# Mutations in a minibinder against bacterial 3-hydroxyacyl-ACP dehydratase

The target was a bacterial 3-hydroxyacyl-ACP dehydratase.

Target sequence: MNILTQHLYTLMMQEEAQALVVLADEAHPVFKAHFEGNPLLPAFLQVDMIAEIFGLQVTGISRSKFMEPLRPSDEVLIRLEKRSQGVKVRLMKQERMCSEMSLDVR

Starting binder sequence: GKKYLYIKLPNLSLLAEDEEFRGRVVKLSSKKDITEEKAERYVKNYKEAFGLEDLEWLIGDEDDPEIEELRKKYIVFDEIQ

Folding the sequences together gives this model.
Amino acid sequence: MNILTQHLYTLMMQEEAQALVVLADEAHPVFKAHFEGNPLLPAFLQVDMIAEIFGLQVTGISRSKFMEPLRPSDEVLIRLEKRSQGVKVRLMKQERMCSEMSLDVR
Amino acid sequence: GKKYLYIKLPNLSLLAEDEEFRGRVVKLSSKKDITEEKAERYVKNYKEAFGLEDLEWLIGDEDDPEIEELRKKYIVFDEIQ
């Protein structure tokens, strides 16, 4: 189990190509480190969370766009779109796209 | 050029374990050039948050040969404060 994602989220629902999570509250140590006074979920933990939830072996990121921060206690809908050699992932809050990534997977 | 903090992350995730896996680096930026003092504070906070004793880090601009090599070897996560 990835020690960086310990207690980072609660999985509320999961289907084959989507999941709903609630992020840890501001007491989680990651939110003090990233960043004091402006807590947000780092992009590398967004990837780790996705990989953990969907069982992905990520080898790289070919494209990424971050439009809105994910913050403590946010409810986040994660959707995957499988491709021939990878996945496209979108993370959304209340239908607003917050992050979009193209992950290279094995 | 503008100075950024680069922190090498431990490989503790479900990422691929073979030669294809490039490792991970966090690139931290702020409005001003990052200072040694501020870098040390961010690194300390990361070590405390993840229970780590050591983290490799460096400060450099994007054109620094060491940073160019880092981008070839690692997946770089751009984290803007």

All structures and binding changes here were computed rather than measured, and reflect how a prediction model judged each variant's interface.

## 1. L12H, Y46D, A49D and Q81W

This variant ranked far lower than the starting design, which remained the template (the best design so far). No reliable binding arrangement was predicted. Originally, the binder's helical Y46 touched target A33 and F44 and hydrogen-bonded to H34, while binder A49 met target P29. Aspartates may have been costly against this largely nonpolar surface, although the loop mutations, near target N2 and F35, could also have contributed.

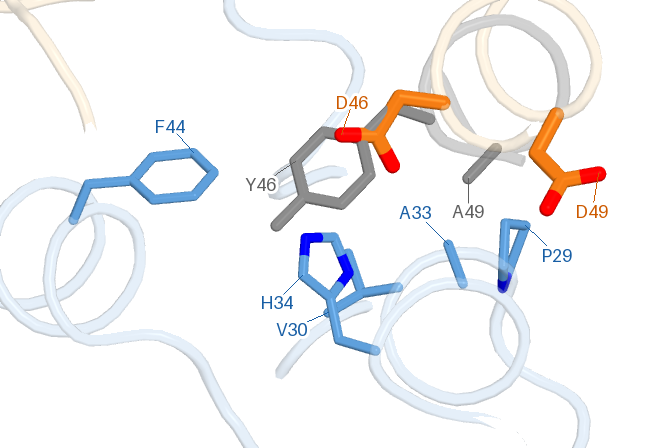
Y46D and A49D near target P29, V30, A33, H34 and F44, with old side chains gray, new ones orange and target residues blue. Each close-up shows one of several predicted models, with close polar atoms joined by dashes; some don't hold up in repeat predictions, and the text doesn't count them.

## 2. L14I

L14I left the modelled interface essentially unchanged and was not kept. The binder's loop leucine had rested against target E52, whereas isoleucine found no lasting partner. Elsewhere, binder E20 gained a salt bridge to target R106. The E52 contact therefore seemed dispensable or easily offset.

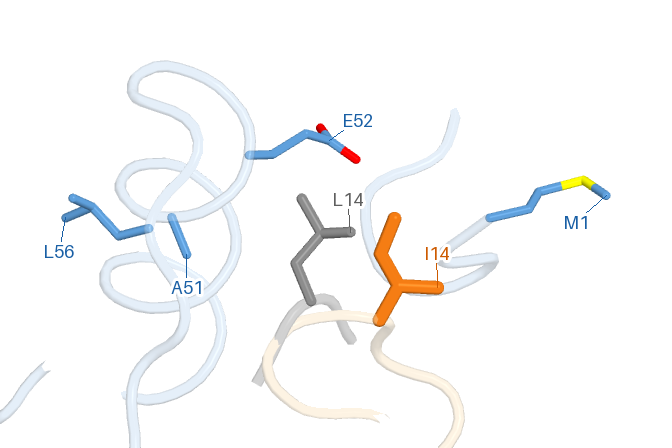
L14I with target M1, A51, E52 and L56.

## 3. Y46F

With Y46F, the design ranked about level with the template, which was retained. Phenylalanine touched target F44 but lost the A33 contact and, lacking a hydroxyl, the hydrogen bond to H34. Binder Y42 and N45 gained hydrogen bonds to target H34 and E36, respectively, so neighbors on the helix may have compensated.

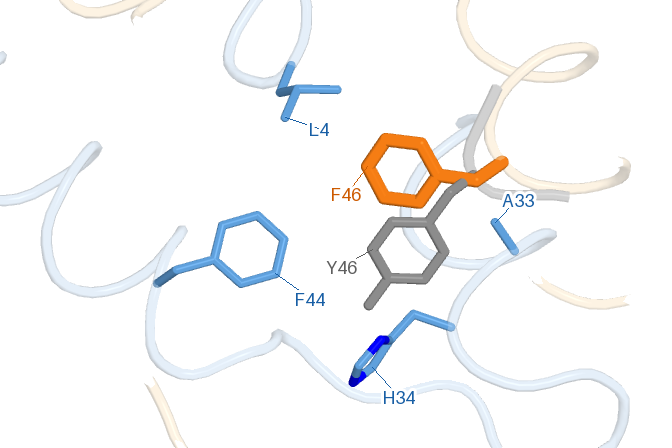
Y46F with target L4, A33, H34 and F44.

## 4. E20I

E20I made no appreciable difference to the ranking and was set aside. The binder's loop glutamate had no consistent partner in the template, while isoleucine lay against target R106. Arginine's aliphatic stem can accommodate a nonpolar neighbor, but this added contact brought no predicted benefit.

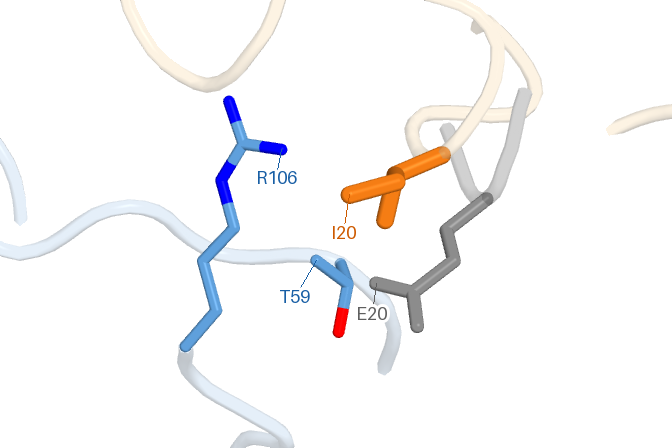
E20I with target T59 and R106.

## 5. L9V

The modelled interface held steady with L9V, and the template stayed the same. Valine preserved this binder loop's contact with target F44, suggesting that a shorter nonpolar side chain sufficed. Elsewhere, binder F21 reached target T59, and binder Y46 lost contact with F44.

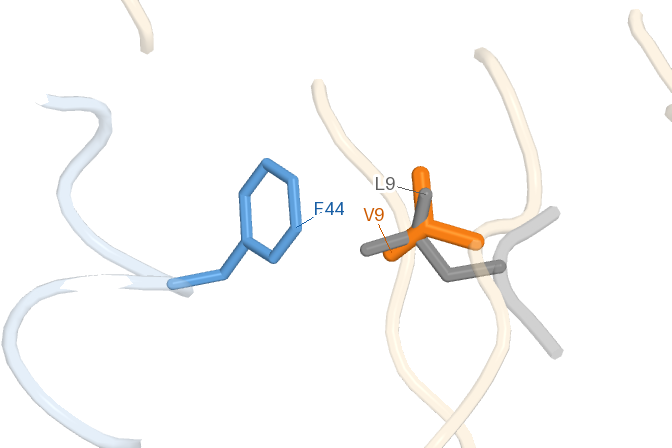
L9V with target F44.

## 6. A16G

A16G ranked alongside the template and was not adopted. Neither residue at this binder loop position engaged the target consistently. Binder L15, E20 and F21 gained contacts with target Q57, R106 and V58, respectively, perhaps because glycine loosened the loop, but without net gain.

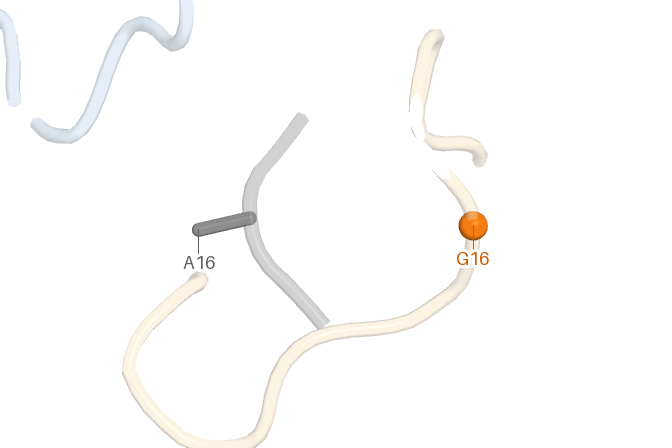
A16G, with the old binder laid onto the new pose and no target residue close enough to draw.

## 7. V26L

V26L neither improved nor worsened the modelled interface appreciably, so it was dropped. Both aliphatic residues on the binder's second strand met the ring of target F44. Binder E79 lost its hydrogen bond to the F44 backbone, and smaller packing contacts came and went. The site apparently had room for leucine but no need of it.

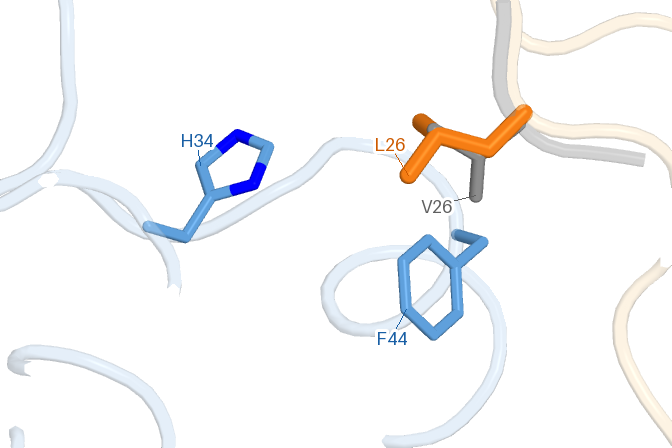
V26L with target H34 and F44.

## 8. L15Q

The ranking was practically unaffected by L15Q, which was not carried forward. The binder's loop leucine had only grazed target V58, and glutamine made no persistent contact. A polar replacement was probably tolerated because so little nonpolar packing was at stake.

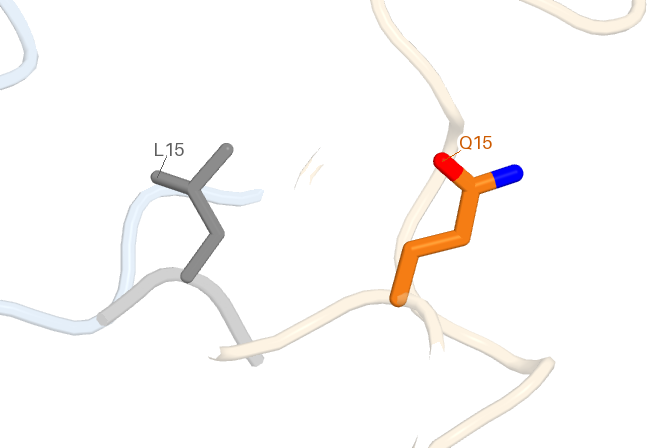
L15Q, with the old binder laid onto the new pose and no target residue near enough to show.

## 9. L9Y, L14I, F21Y and N45W

The modelled interface deteriorated under these mutations, and the template was kept. Binder Y9 added target L4 to its F44 contact, Y21 reached target V58, and the helical W45 added target K32 to A33. Binder I14 left target E52 and just brushed N2.

Meanwhile, binder Y42 lost target F35, and binder Y46 and F50 both lost target F44. The bulkier residues may have disturbed the helix's existing fit, though no single mutation could be blamed.

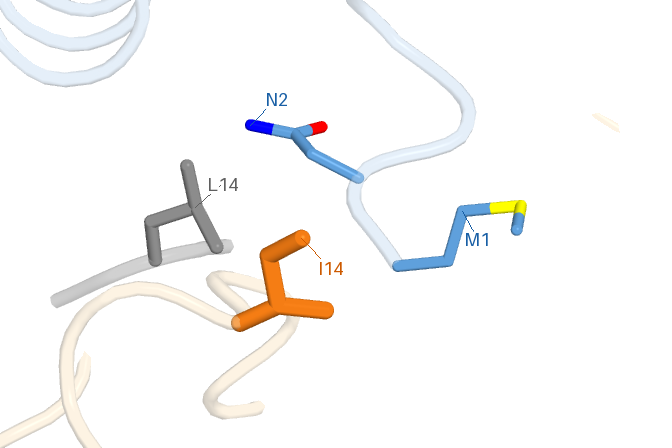
L14I with target M1 and N2, the old binder laid onto the new pose.

## 10. L15V, Y42H, Y46D and I75L

This combination ranked far lower and was discarded. The model could not place the binder with confidence. In the template, binder Y42 met target F35, Y46 met target A33, H34 and F44, and I75 met target G60 and I61, while L15 was marginal. Y46D also appeared in variant 1. Since phenylalanine was tolerated there, replacing the ring with a charge was a plausible cause, but it was never tested alone.

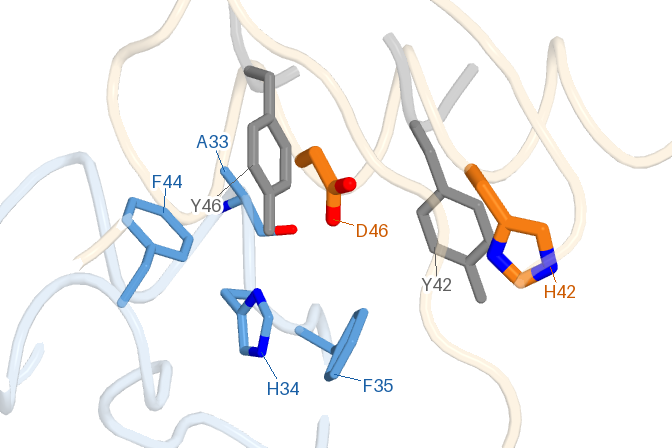
Y46D and Y42H with target A33, H34, F35 and F44, the variant laid onto the earlier design's pose.

## 11. L9T, D18A, I75L and F77L

Here the modelled interface deteriorated sharply, leaving the template in place. On the binder's fourth strand, F77 had spanned target A43, F44, V47 and I61, whereas leucine reached only F44 and I61. Binder L75 lost target I61 and scarcely met G60. Binder T9 still touched target F44, and position 18 remained uninvolved.

The binder also shifted, and its L28, N45 and F50 lost contacts. Poorer filling of the hydrophobic patch by the strand was a likely, though unisolated, explanation.

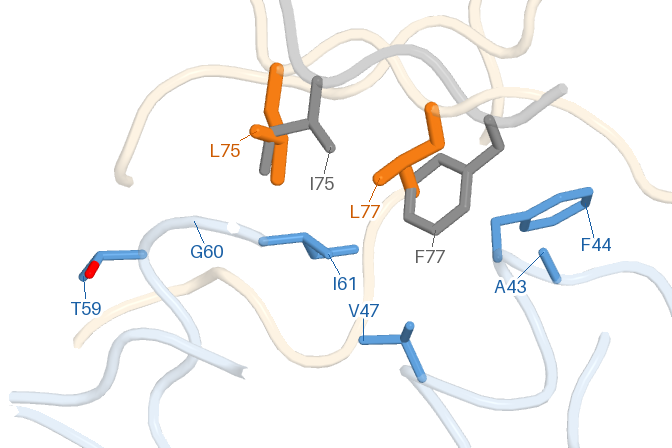
F77L and I75L with target A43, F44, V47, T59, G60 and I61.

## 12. R24K

R24K produced a comparable ranking and did not replace the template. Lysine on the binder's second strand preserved arginine's salt bridge to target D48. Either long, positively charged side chain appeared to suit this acidic partner.

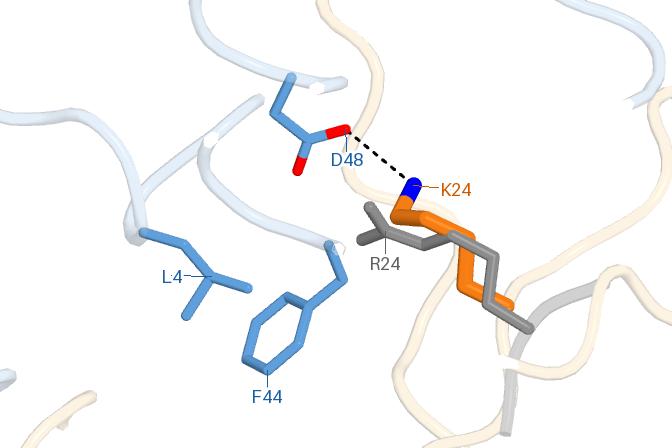
R24K with target L4, F44 and D48.

## 13. F21D

F21D improved the modelled interface, and this variant became the template. The binder's loop phenylalanine had made no stable target contact, while aspartate lightly touched target R106. Exchanging an unengaged hydrophobic ring for a negative charge near an arginine may have helped. However, D21 formed no salt bridge, and so faint a contact did not fully explain the gain.

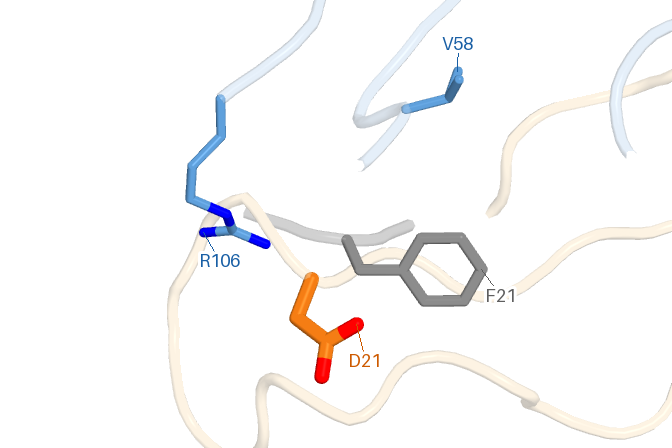
F21D with target V58 and R106.

## 14. K3Y, L12E, L14I and E53D

Added to F21D, these mutations ranked far higher, and all were carried into the new template. Binder L12 had lain against target N2, whereas E12 skimmed M1, N2 and I3. Binder I14 met target V58, where leucine had lacked a partner in the F21D template. Positions 3 and 53 stayed clear of the target.

Elsewhere, binder P10 and K31 gained target L4 and F35, respectively, and binder R41 formed a salt bridge with target E36. Losses included the bridge between binder D18 and target R106 and the contact between binder Y46 and target F44. A broader resettling of the interface may have produced the gain. L14I alone had been neutral in the starting design, and no individual mutation could be credited.

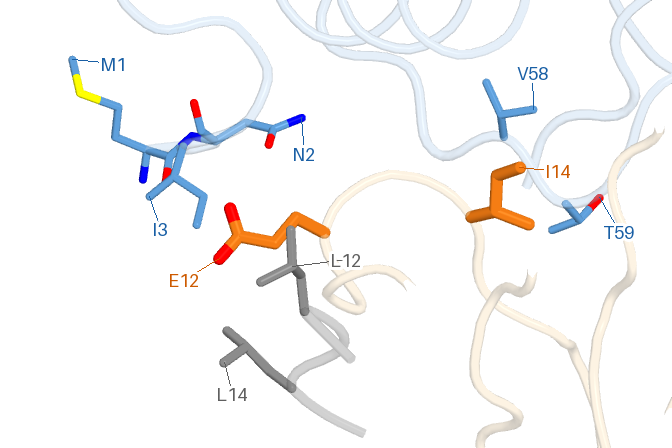
L14I and L12E with target M1, N2, I3, V58 and T59, the old binder laid onto the new pose.

## 15. R24Y, A49N, F77V and E79I

The ranking fell steeply with this set, which was rejected. No dependable complex was predicted. The mutations removed the charge that paired binder R24 with target D48, enlarged binder A49 beside target P29 and V30, and shrank binder F77 at its hydrophobic patch. Isoleucine also could not reproduce the side-chain hydrogen bonds from binder E79 to the backbone of target A43 and F44. Any of these changes could have contributed.

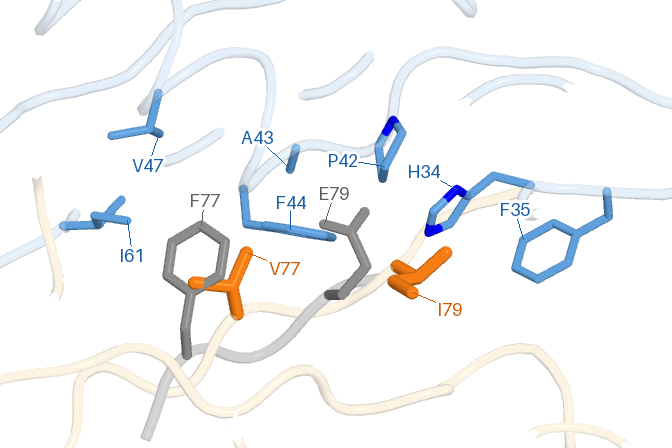
E79I and F77V with target H34, F35, P42, A43, F44, V47 and I61.

## 16. L9M, L15M, E48K and E79Q

These mutations caused a large deterioration of the modelled interface and were not kept. Binder M9 added target L4 to F44, M15 settled against target V58, and K48 lost glutamate's faint contact with target K32. Binder Q79 kept the hydrogen bond to the target's A43 backbone but lost both the bond and the packing with F44.

A carboxylate probably suited these backbone amides at the start of a target helix better than a neutral glutamine. Yet variant 7 had lost the same bond without penalty, so the missing charge, repulsion between binder K48 and target K32, or lost contacts at binder K31, N45 and Y46 may also have mattered.

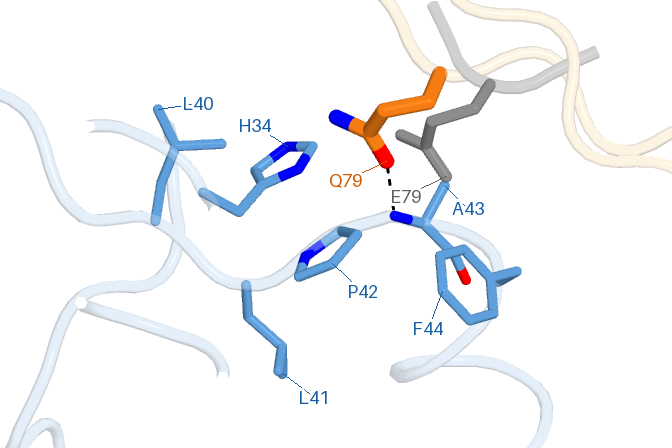
E79Q with target H34, L40, L41, P42, A43 and F44.

## Final design

Variant 14 was the best overall. It carried K3Y, L12E, L14I, F21D and E53D, ranked far higher than the starting design and had a confidently predicted interface.

Final binder sequence: GKYYLYIKLPNESILAEDEEDRGRVVKLSSKKDITEEKAERYVKNYKEAFGLDDLEWLIGDEDDPEIEELRKKYIVFDEIQ

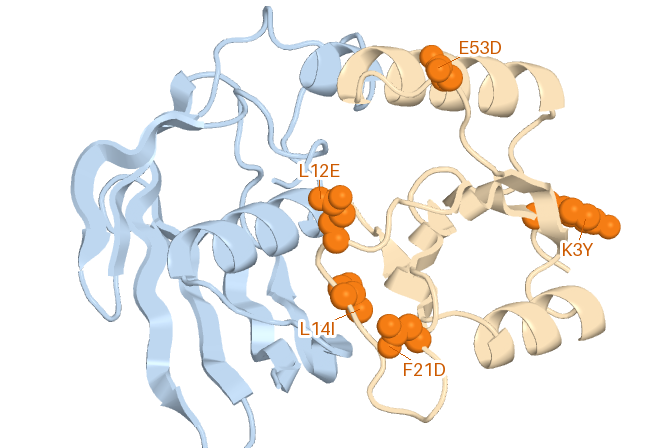
The whole final complex, with the target pale blue, the binder pale orange and side chains that differ from the start shown as orange spheres.

## What the predictions favored

The predictions favored nonpolar coverage of target F44, supplied by binder L9, V26, F50 and F77. Valine also served at position 9 and leucine at 26, while the large ring of F77 extended to target A43, V47 and I61. Along the binder helix, the preferred design kept aromatic residues at 42 and 46, facing target F35, A33 and H34, and a small alanine at 49 against target P29 and V30.

The favored polar partners were arginine or lysine at binder position 24 for target D48, and glutamate at 79 for the backbone of target A43 and F44. The best design also paired binder R41 with target E36 and placed binder D21 where it had approached target R106. The only mutation to help on its own was F21D, in a peripheral loop.

The changes to avoid were aspartate at binder position 46, polar residues at 49, smaller side chains at 77, replacement of E79 and several bulky additions at once. Each occurred only alongside other mutations, so these cautions remained inferences. Extra contacts alone did not reliably improve predicted binding.